# Varying an antibody against an MCM C-terminal domain-containing protein

The starting design was an antibody Fv directed at a minichromosome maintenance (MCM) C-terminal domain-containing protein from Thermoprotei.

Target sequence: MARRYETVLRCIANGSNSWGRVLRCLEDEEGSTISSSVLHNIITNLEKLSIIKDYEFLDPIYREASKRLKG

Starting design: VH: EVQLVQSGAEVKKPGESLKISCKGSGYSFTKLFIGWVRQMPGKGLEWMGIIDIGDSATRYSPSFQGQVTISADKSITTAYLQWSSLKASDTAMYYCARNDRKANSPLAHWGQGTLVTVSS VL: DIVMTQTPLSSPVTLGQPASISCRSSQSVVDDDGINYLYWLQQRPGQPPRLLIYEASKRFSGVPDRFSGSGAGTDFTLKISRVEAEDVGVYYCMQTLQLPFTFGGGTKVEIK

Folding the sequences together gives this model.
């Protein structure tokens, strides 16, 4: 689960800027189908934590760190 | 208050095409997901698929993959369900349902349903 | 696919008495961080489904507190503490942990 959050963050940091693009990026990384409900929960929680809003990082330092996350 | 308004009932013959609609009201269409659910007469609920209105990303139930097309027009916050060639076995009530962002719940708000009747 | 099995098929209940509906999944619907992707829907006669419970135990907005959900993993229960006439209908559980989303077969609650 922490690995999946890190993958989503890396996907967004590297330019995935919509739900469908993040979904494809995450599925490519995991090699399996991801439930739309699960990804929706991750995105919602990341917004609740004020890490992202509308697929953009609120803190550019966090975005740069996220580019270096390993799945 | 979130409302989903579906297009009206349809009476069709086998082999005909059909496109039904589900129009969302509200102002947050960039995070709007619409699922389609079939209910055959006297039967339970069957998930058909889901679409993100904002980018048209879709996922289908394997039972419906290749049988229907789910699409969206984000400029009018509308999702569509479409058959190229109806069968009598497509006779059912079709619901659309959307997510609730605050409750983090899919299929949280439901349209009134569209009855599709396909008969010779 | 995750198969959702509901019992009973029909639950006739005396007005004002409790009702209890069981839902079992063929595999776990909880993810690694403890979230149960399990939902309860109510379908009154002639109406569309209505969300009652999300994440196994949380009441959706506008749902009376006589409705409660419990359980985790594969075994879930919906309870109505005191059945009212407006509670007549068919209740469905649903899982969204895996695609396709799947529903239980439904439990009809009726006044006897």
């Amino acid at each position: 689960m922490a690995r999946r959050y890190e993958t989503v963050l890396r996907c967004i940091a590297n330019g995935s800027n919509s739900w469908g693009r993040v979904l494809r990026c995450l599925e490519d990384e995991e090699g399996s189908t991801i439930s739309s409900s699960v990804l929706h929960n991750i995105i919602t929680n990341l917004e609740k934590l004020s890490i992202i809003k509308d697929y953009e990082f609120l803190d550019p330092i966090y975005r740069e760190a996220s580019k270096r996350l390993k799945g | 208050e979130v409302q989903l308004v579906q297009s009206g009932a349809e009476v069709k013959k086998p082999g005909e095409s059909l496109k039904i609609s589900c129009k969302g009201s509200g102002y947050s269409f960039t995070k709007l997901f619409i699922g389609w659910v079939r209910q055959m007469p006297g039967k339970g609920l069957e998930w058909m698929g889901i679409i993100d209105i904002g980018d048209s990303a879709t996922r289908y139930s394997p039972s419906f993959q290749g049988q229907v097309t789910i699409s969206a027009d984000k400029s009018i916050t509308t999702a569509y369900l479409q058959w190229s060639s109806l069968k009598a076995s497509d006779t059912a009530m079709y619901y659309c349902a959307r997510n609730d962002r605050k409750a983090n719940s899919p299929l949280a708000h439901w349209g009134q349903g569209t009855l599709v009747t396909v008969s010779s | 696919d995750i198969v959702m099995t509901q019992t009973p098929l029909s639950s006739p209940v005396t007005l004002g008495q409790p009702a209890s509906i069981s839902c079992r999944s063929s595999q776990s619907v909880v993810d690694d961080d403890g979230i149960n992707y399990l939902y309860w829907l109510q379908q009154r006669p002639g109406q569309p489904p209505r969300l009652l419970i999300y994440e196994a135990s949380k009441r959706f907005s506008g749902v009376p507190d006589r409705f409660s959900g419990s359980g985790a993993g594969t075994d879930f229960t919906l309870k109505i503490s005191r059945v009212e006439a407006e509670d007549v209908g068919v209740y469905y559980c649903m899982q969204t942990l895996q695609l396709p989303f799947t529903f239980g077969g439904g439990t009809k609650v009726e006044i006897k």

H: and L: mark the binder's heavy and light chains, while unprefixed residues belong to the target. Numbering is sequential along each chain, without an antibody scheme. All structures and binding changes were computed, not measured.

The heavy chain sat around W19 and formed salt bridges from H:K31 to E47 and D54, and from H:R59 to E27. The light chain lay across T33 to N41 and also reached M1. This design was the first lead.

## 1. H:F33→L and L:T96→G

H:F33 had rested against W19, while L:T96 hydrogen-bonded to S37 and, through its own backbone, to S35. Given these replacements, the binder was expected to bind worse. No reliable pose emerged, so lost aromatic packing and a missing hydroxyl were only possible causes.

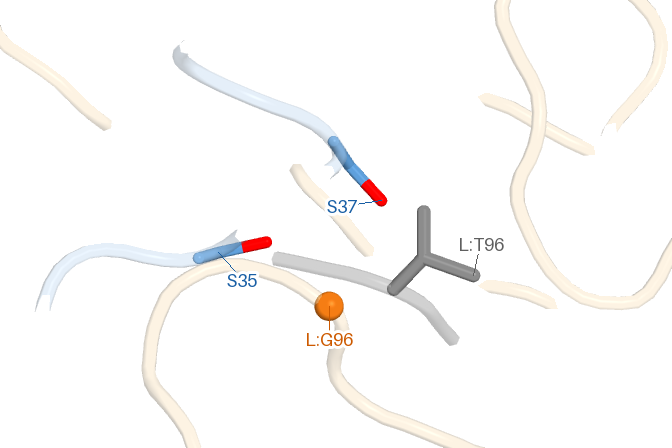
L:T96→G near S35 and S37, with the old side chain gray, the new one orange and target residues blue. These views use one predicted model apiece and draw its polar contacts as dashes; the text follows the consensus of the predictions, so the two can differ.

## 2. L:D31→Y and L:T96→F

L:D31 had touched M1, and L:T96 had bonded to S35 and S37. Set against the current lead, this candidate was a far weaker predicted binder. Its placement was uncertain, but two bulky rings may have crowded sites suited to small polar groups.

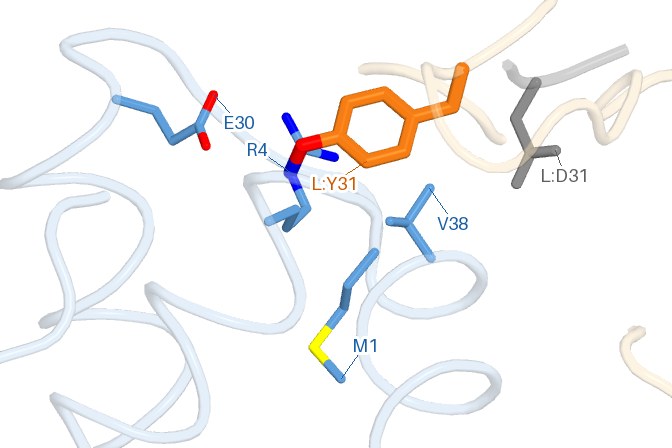
L:D31→Y with target M1, R4, E30 and V38.

## 3. L:T96→N, L:L97→S and L:Q98→S

Beside the hydrogen bonds of L:T96, L:L97 had grazed S35 and V38, and L:Q98 had grazed S35. The computed verdict was reduced binding. No dependable structure explained it, though three setbacks involving L:T96 suggested that threonine's short hydroxyl-bearing side chain suited S37.

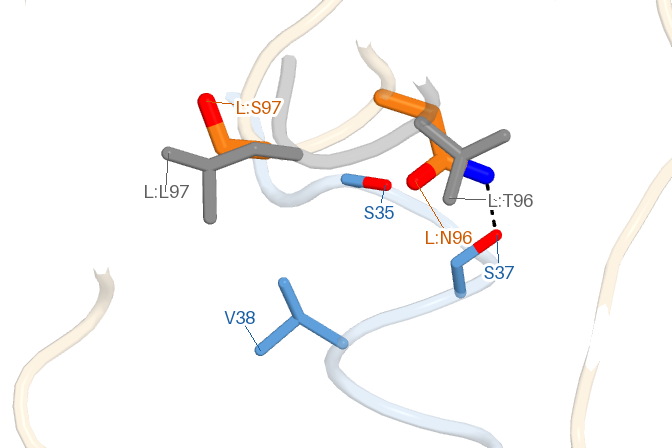
L:T96→N and L:L97→S beside S35, S37 and V38.

## 4. H:D55→T and L:I35→T

H:D55 had hydrogen-bonded to S18 and the G20 backbone, whereas L:I35 hardly reached N41. Once both threonines were in place, modelled binding was far looser. The new contacts were unresolved. Carboxylates accept backbone hydrogen bonds well, making the lost aspartate the likelier cause.

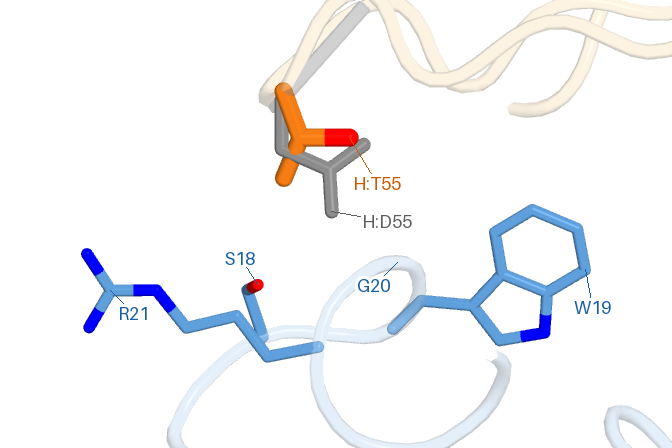
H:D55→T overlaid on the lead's pose, near S18 through R21.

## 5. H:D55→S and H:R59→H

H:D55 had engaged S18 and G20, while H:R59 lay against L23 and paired with E27. These replacements were annotated as making predicted binding far worse. No trustworthy pose resulted, and removing either charged group could have contributed.

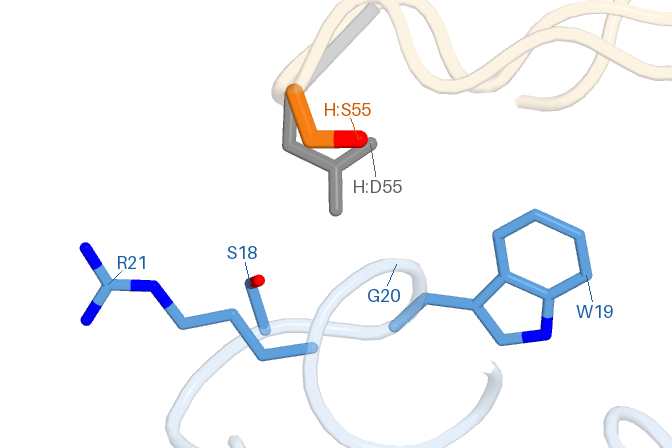
H:D55→S overlaid on the lead's pose, near S18 through R21.

## 6. H:F33→V and H:R59→H

H:F33 had contacted W19, and H:R59 had met L23 and E27. With this pair, the binder was predicted to bind far worse. The geometry remained unsettled, although valine may have been too short to cover the tryptophan. The starting design remained the current lead.

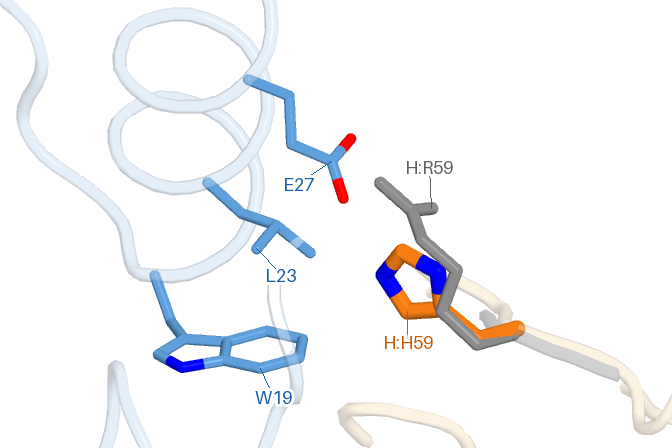
H:R59→H overlaid on the lead's pose, with W19, L23 and E27.

## 7. H:D52→Q and H:P106→L

H:D52 had leaned on W19, and H:P106 had only brushed S37. Compared with the current lead, this candidate was a far stronger predicted binder, and both replacements were carried forward.

H:Q52 still met W19, while H:L106 nestled against S36, S37 and H40. H:N104 lost its hydrogen bond to N41. Leucine probably filled space along the helix that proline could not reach, though removing a charge beside W19 may also have helped.

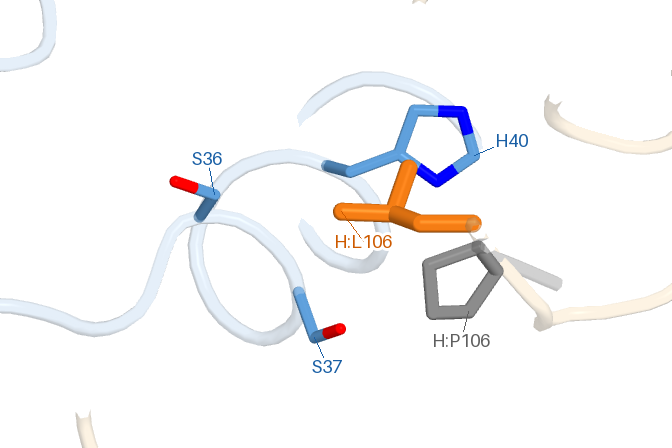
H:P106→L beside S36, S37 and H40.

## 8. H:L106→P and L:F101→Y

H:L106 had covered S36, S37 and H40, and L:F101 had skimmed S35 through S37. The predicted verdict was greatly reduced binding.

Proline contacted only S37. L:Y101 gained a hydrogen bond to the S37 backbone, and L:L99 gained packing against T33. Since H:Q52 remained, the result supported a role for H:L106, but the tyrosine could have carried its own cost.

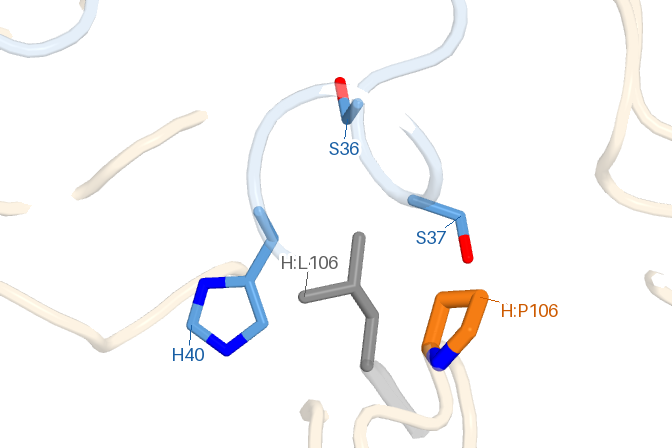
H:L106→P beside S36, S37 and H40.

## 9. H:L106→P, L:Y37→L and L:L97→E

H:L106 had spanned S36, S37 and H40. L:Y37 had covered S37 and V38 and hydrogen-bonded to N41, while L:L97 grazed S35 and V38. Once altered, the binder was expected to hold far more loosely. The pose was unreliable, but reduced helix packing from both chains was a plausible cause.

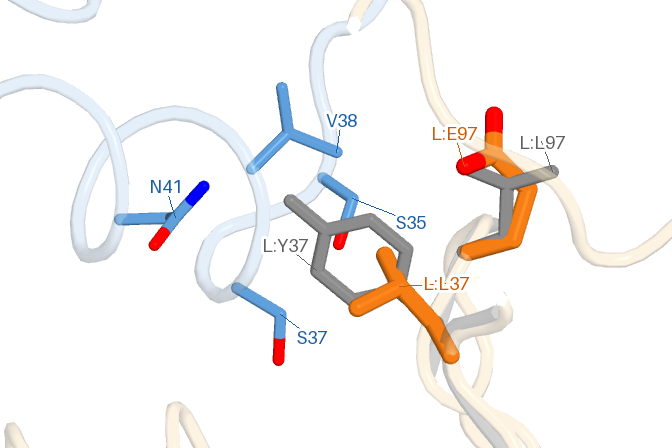
L:Y37→L and L:L97→E overlaid on the lead's pose, with S35, S37, V38 and N41.

## 10. H:F33→L and H:L106→A

H:F33 had bridged W19 and H40, next to H:L106 on S36, S37 and H40. The computed annotation for this pair was far worse binding. No convincing complex emerged. Alanine, like proline, probably lacked leucine's reach, although its effect was not isolated.

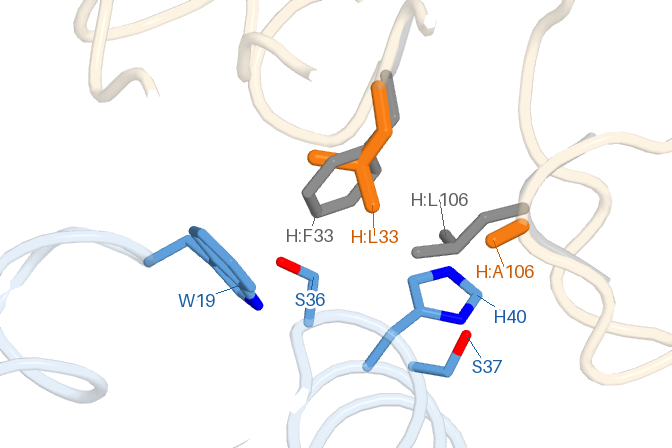
H:L106→A and H:F33→L overlaid on the lead's pose, with W19, S36, S37 and H40.

## 11. H:F33→N, L:Y37→Q and L:L99→S

H:F33 had met W19 and H40, L:Y37 had met S37, V38 and N41, and L:L99 had skirted T33 through S36. Given these polar replacements, the binder was expected to bind far worse. Its contacts could not be assigned, but losing two rings likely reduced the buried surface.

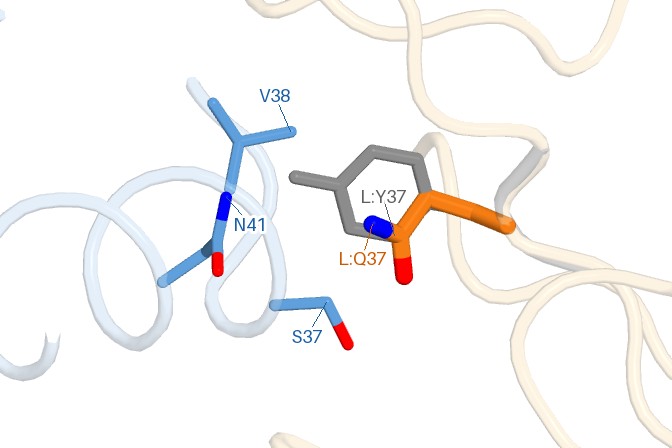
L:Y37→Q overlaid on the lead's pose, with S37, V38 and N41.

## 12. H:F33→Y and L:L97→H

H:F33 had sat against W19 and H40, while L:L97 scarcely touched S35 and V38. Against the current lead, this candidate was a much weaker predicted binder, without a settled pose. Tyrosine's extra hydroxyl may have fitted poorly, though the histidine could also have been responsible.

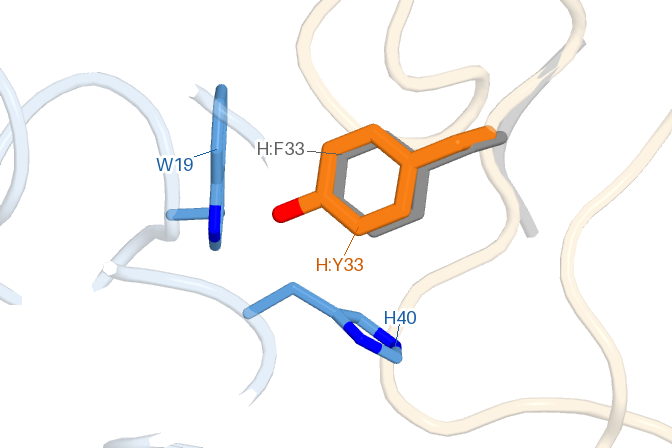
H:F33→Y overlaid on the lead's pose, with W19 and H40.

## 13. H:F33→I, H:D55→Y and L:F101→H

H:F33 had contacted W19 and H40, H:D55 had bonded to S18 and the W19 and G20 backbone, and L:F101 had brushed S35 through S37. The modelled verdict was sharply reduced binding. Placement was uncertain, but a bulky tyrosine probably could not reproduce aspartate's hydrogen bonds.

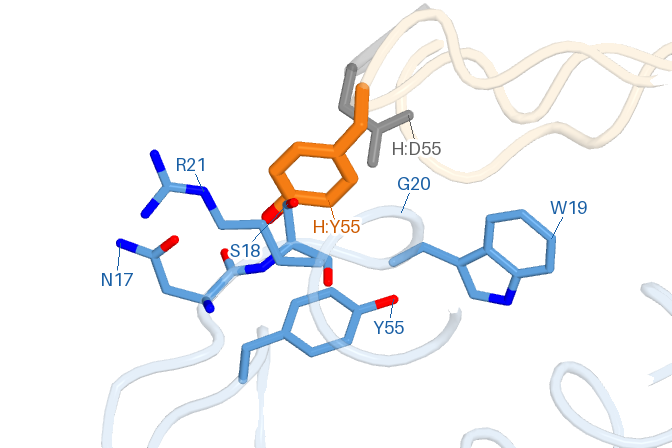
H:D55→Y overlaid on the lead's pose, with target N17 through R21 and target Y55.

## 14. H:R101→Y and H:K102→E

H:R101 had made no steady contact, and H:K102 had just reached K48. Once these replacements were made, the binder was predicted to bind more tightly, and it became the current lead.

H:Y101 lay against T44 and K48 and hydrogen-bonded to E47. Both new residues bonded to K48 through their backbones. H:N99 gained a hydrogen bond to H40, and H:N104 gained one to N41 while shifting its packing from N41 to T44. L:D32 left M1, and L:Y37 lost its N41 bond. Better helix coverage and less positive charge near K48 were both plausible explanations.

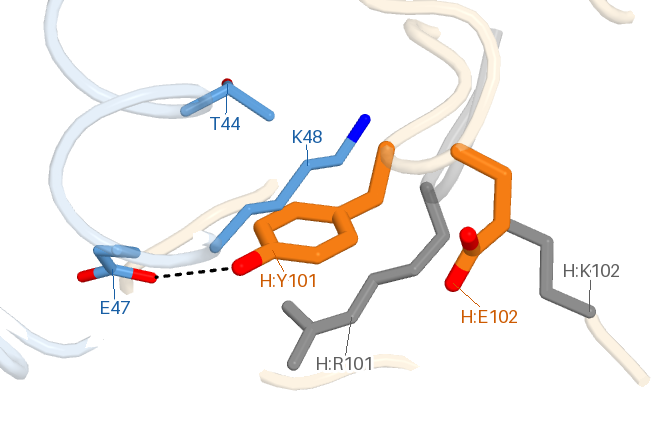
H:R101→Y and H:K102→E beside T44, E47 and K48.

## 15. H:R59→T, L:D33→V and L:L99→E

H:R59 had met L23 and formed the E27 salt bridge, L:D33 had touched M1, and L:L99 had rested on S35. The trio was annotated as improving predicted binding, and all three replacements were carried forward.

L:E99 kept the S35 contact and hydrogen-bonded to the side chain and backbone of S36. H:T59 merely grazed S36, as L:V33 did A2. L:Y37 gained packing against N41, but H:A57 left W19, and the hydrogen bonds from H:D55 to S18 and H:N104 to N41 disappeared. Glutamate may have suited the exposed backbone amides at the helix's start. The E27 salt bridge appeared dispensable here.

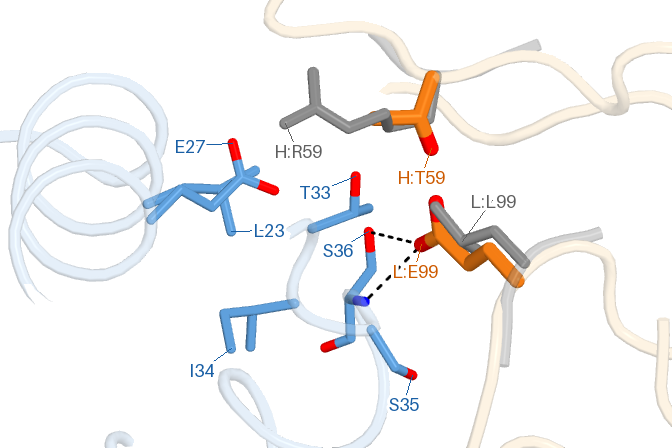
L:L99→E and H:R59→T with L23, E27 and T33 through S36.

## 16. H:F33→L, H:S105→V and L:Q98→E

H:F33 had pressed against W19 and H40, while H:S105 brushed H40 and L:Q98 brushed S35. Given these replacements, the binder was expected to bind about the same, so the current lead was kept.

Each new residue retained its predecessor's contacts. Hydrogen bonds formed from H:D55 to S18 and L:Y39 to S37, while L:Y37 lost its N41 packing. Leucine apparently could stand in for H:F33 here, suggesting that its companion replacements drove the setbacks in candidates 1 and 10.

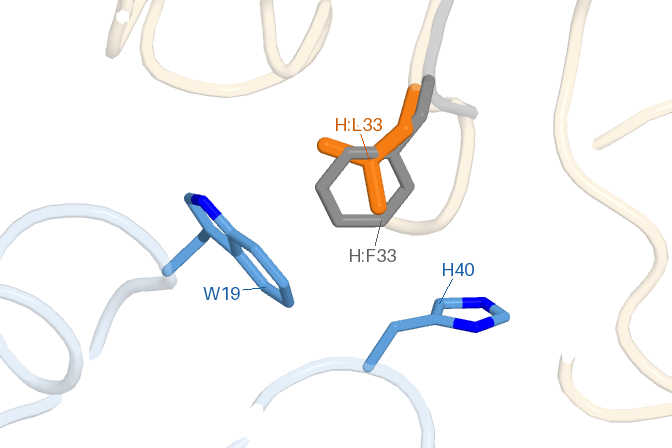
H:F33→L beside W19 and H40.

## The final design and the target's preferences

Candidate 15 was best overall, with far stronger predicted binding than the start. It carried H:D52→Q, H:R59→T, H:R101→Y, H:K102→E, H:P106→L, L:D33→V and L:L99→E, and its interface was modelled confidently.

Final design: VH: EVQLVQSGAEVKKPGESLKISCKGSGYSFTKLFIGWVRQMPGKGLEWMGIIQIGDSATTYSPSFQGQVTISADKSITTAYLQWSSLKASDTAMYYCARNDYEANSLLAHWGQGTLVTVSS VL: DIVMTQTPLSSPVTLGQPASISCRSSQSVVDDVGINYLYWLQQRPGQPPRLLIYEASKRFSGVPDRFSGSGAGTDFTLKISRVEAEDVGVYYCMQTLQEPFTFGGGTKVEIK

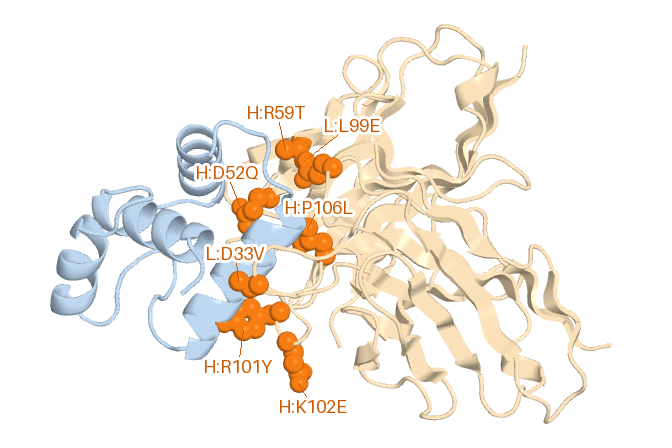
The final complex, with the target pale blue, the binder pale orange and side chains differing from the start as orange spheres.

Because replacements always came in groups, individual preferences remained inferences. The predictions favored covering the helix from S36 to K48, with a long hydrophobic side chain at H:106 and tyrosines at L:37 and H:101. They also favored polar partners along it: L:T96 and L:E99 near its start, H:N99 and H:N104 along its face, and glutamate over lysine at H:102 near K48. H:K31 kept its salt bridges to E47 and D54.

Around W19, they favored phenylalanine or leucine at H:33, neutral glutamine at H:52, and aspartate at H:55 to accept backbone hydrogen bonds. They disfavored candidates that shortened H:L106, replaced H:D55, L:Y37 or L:T96, or put a polar or beta-branched side chain at H:33.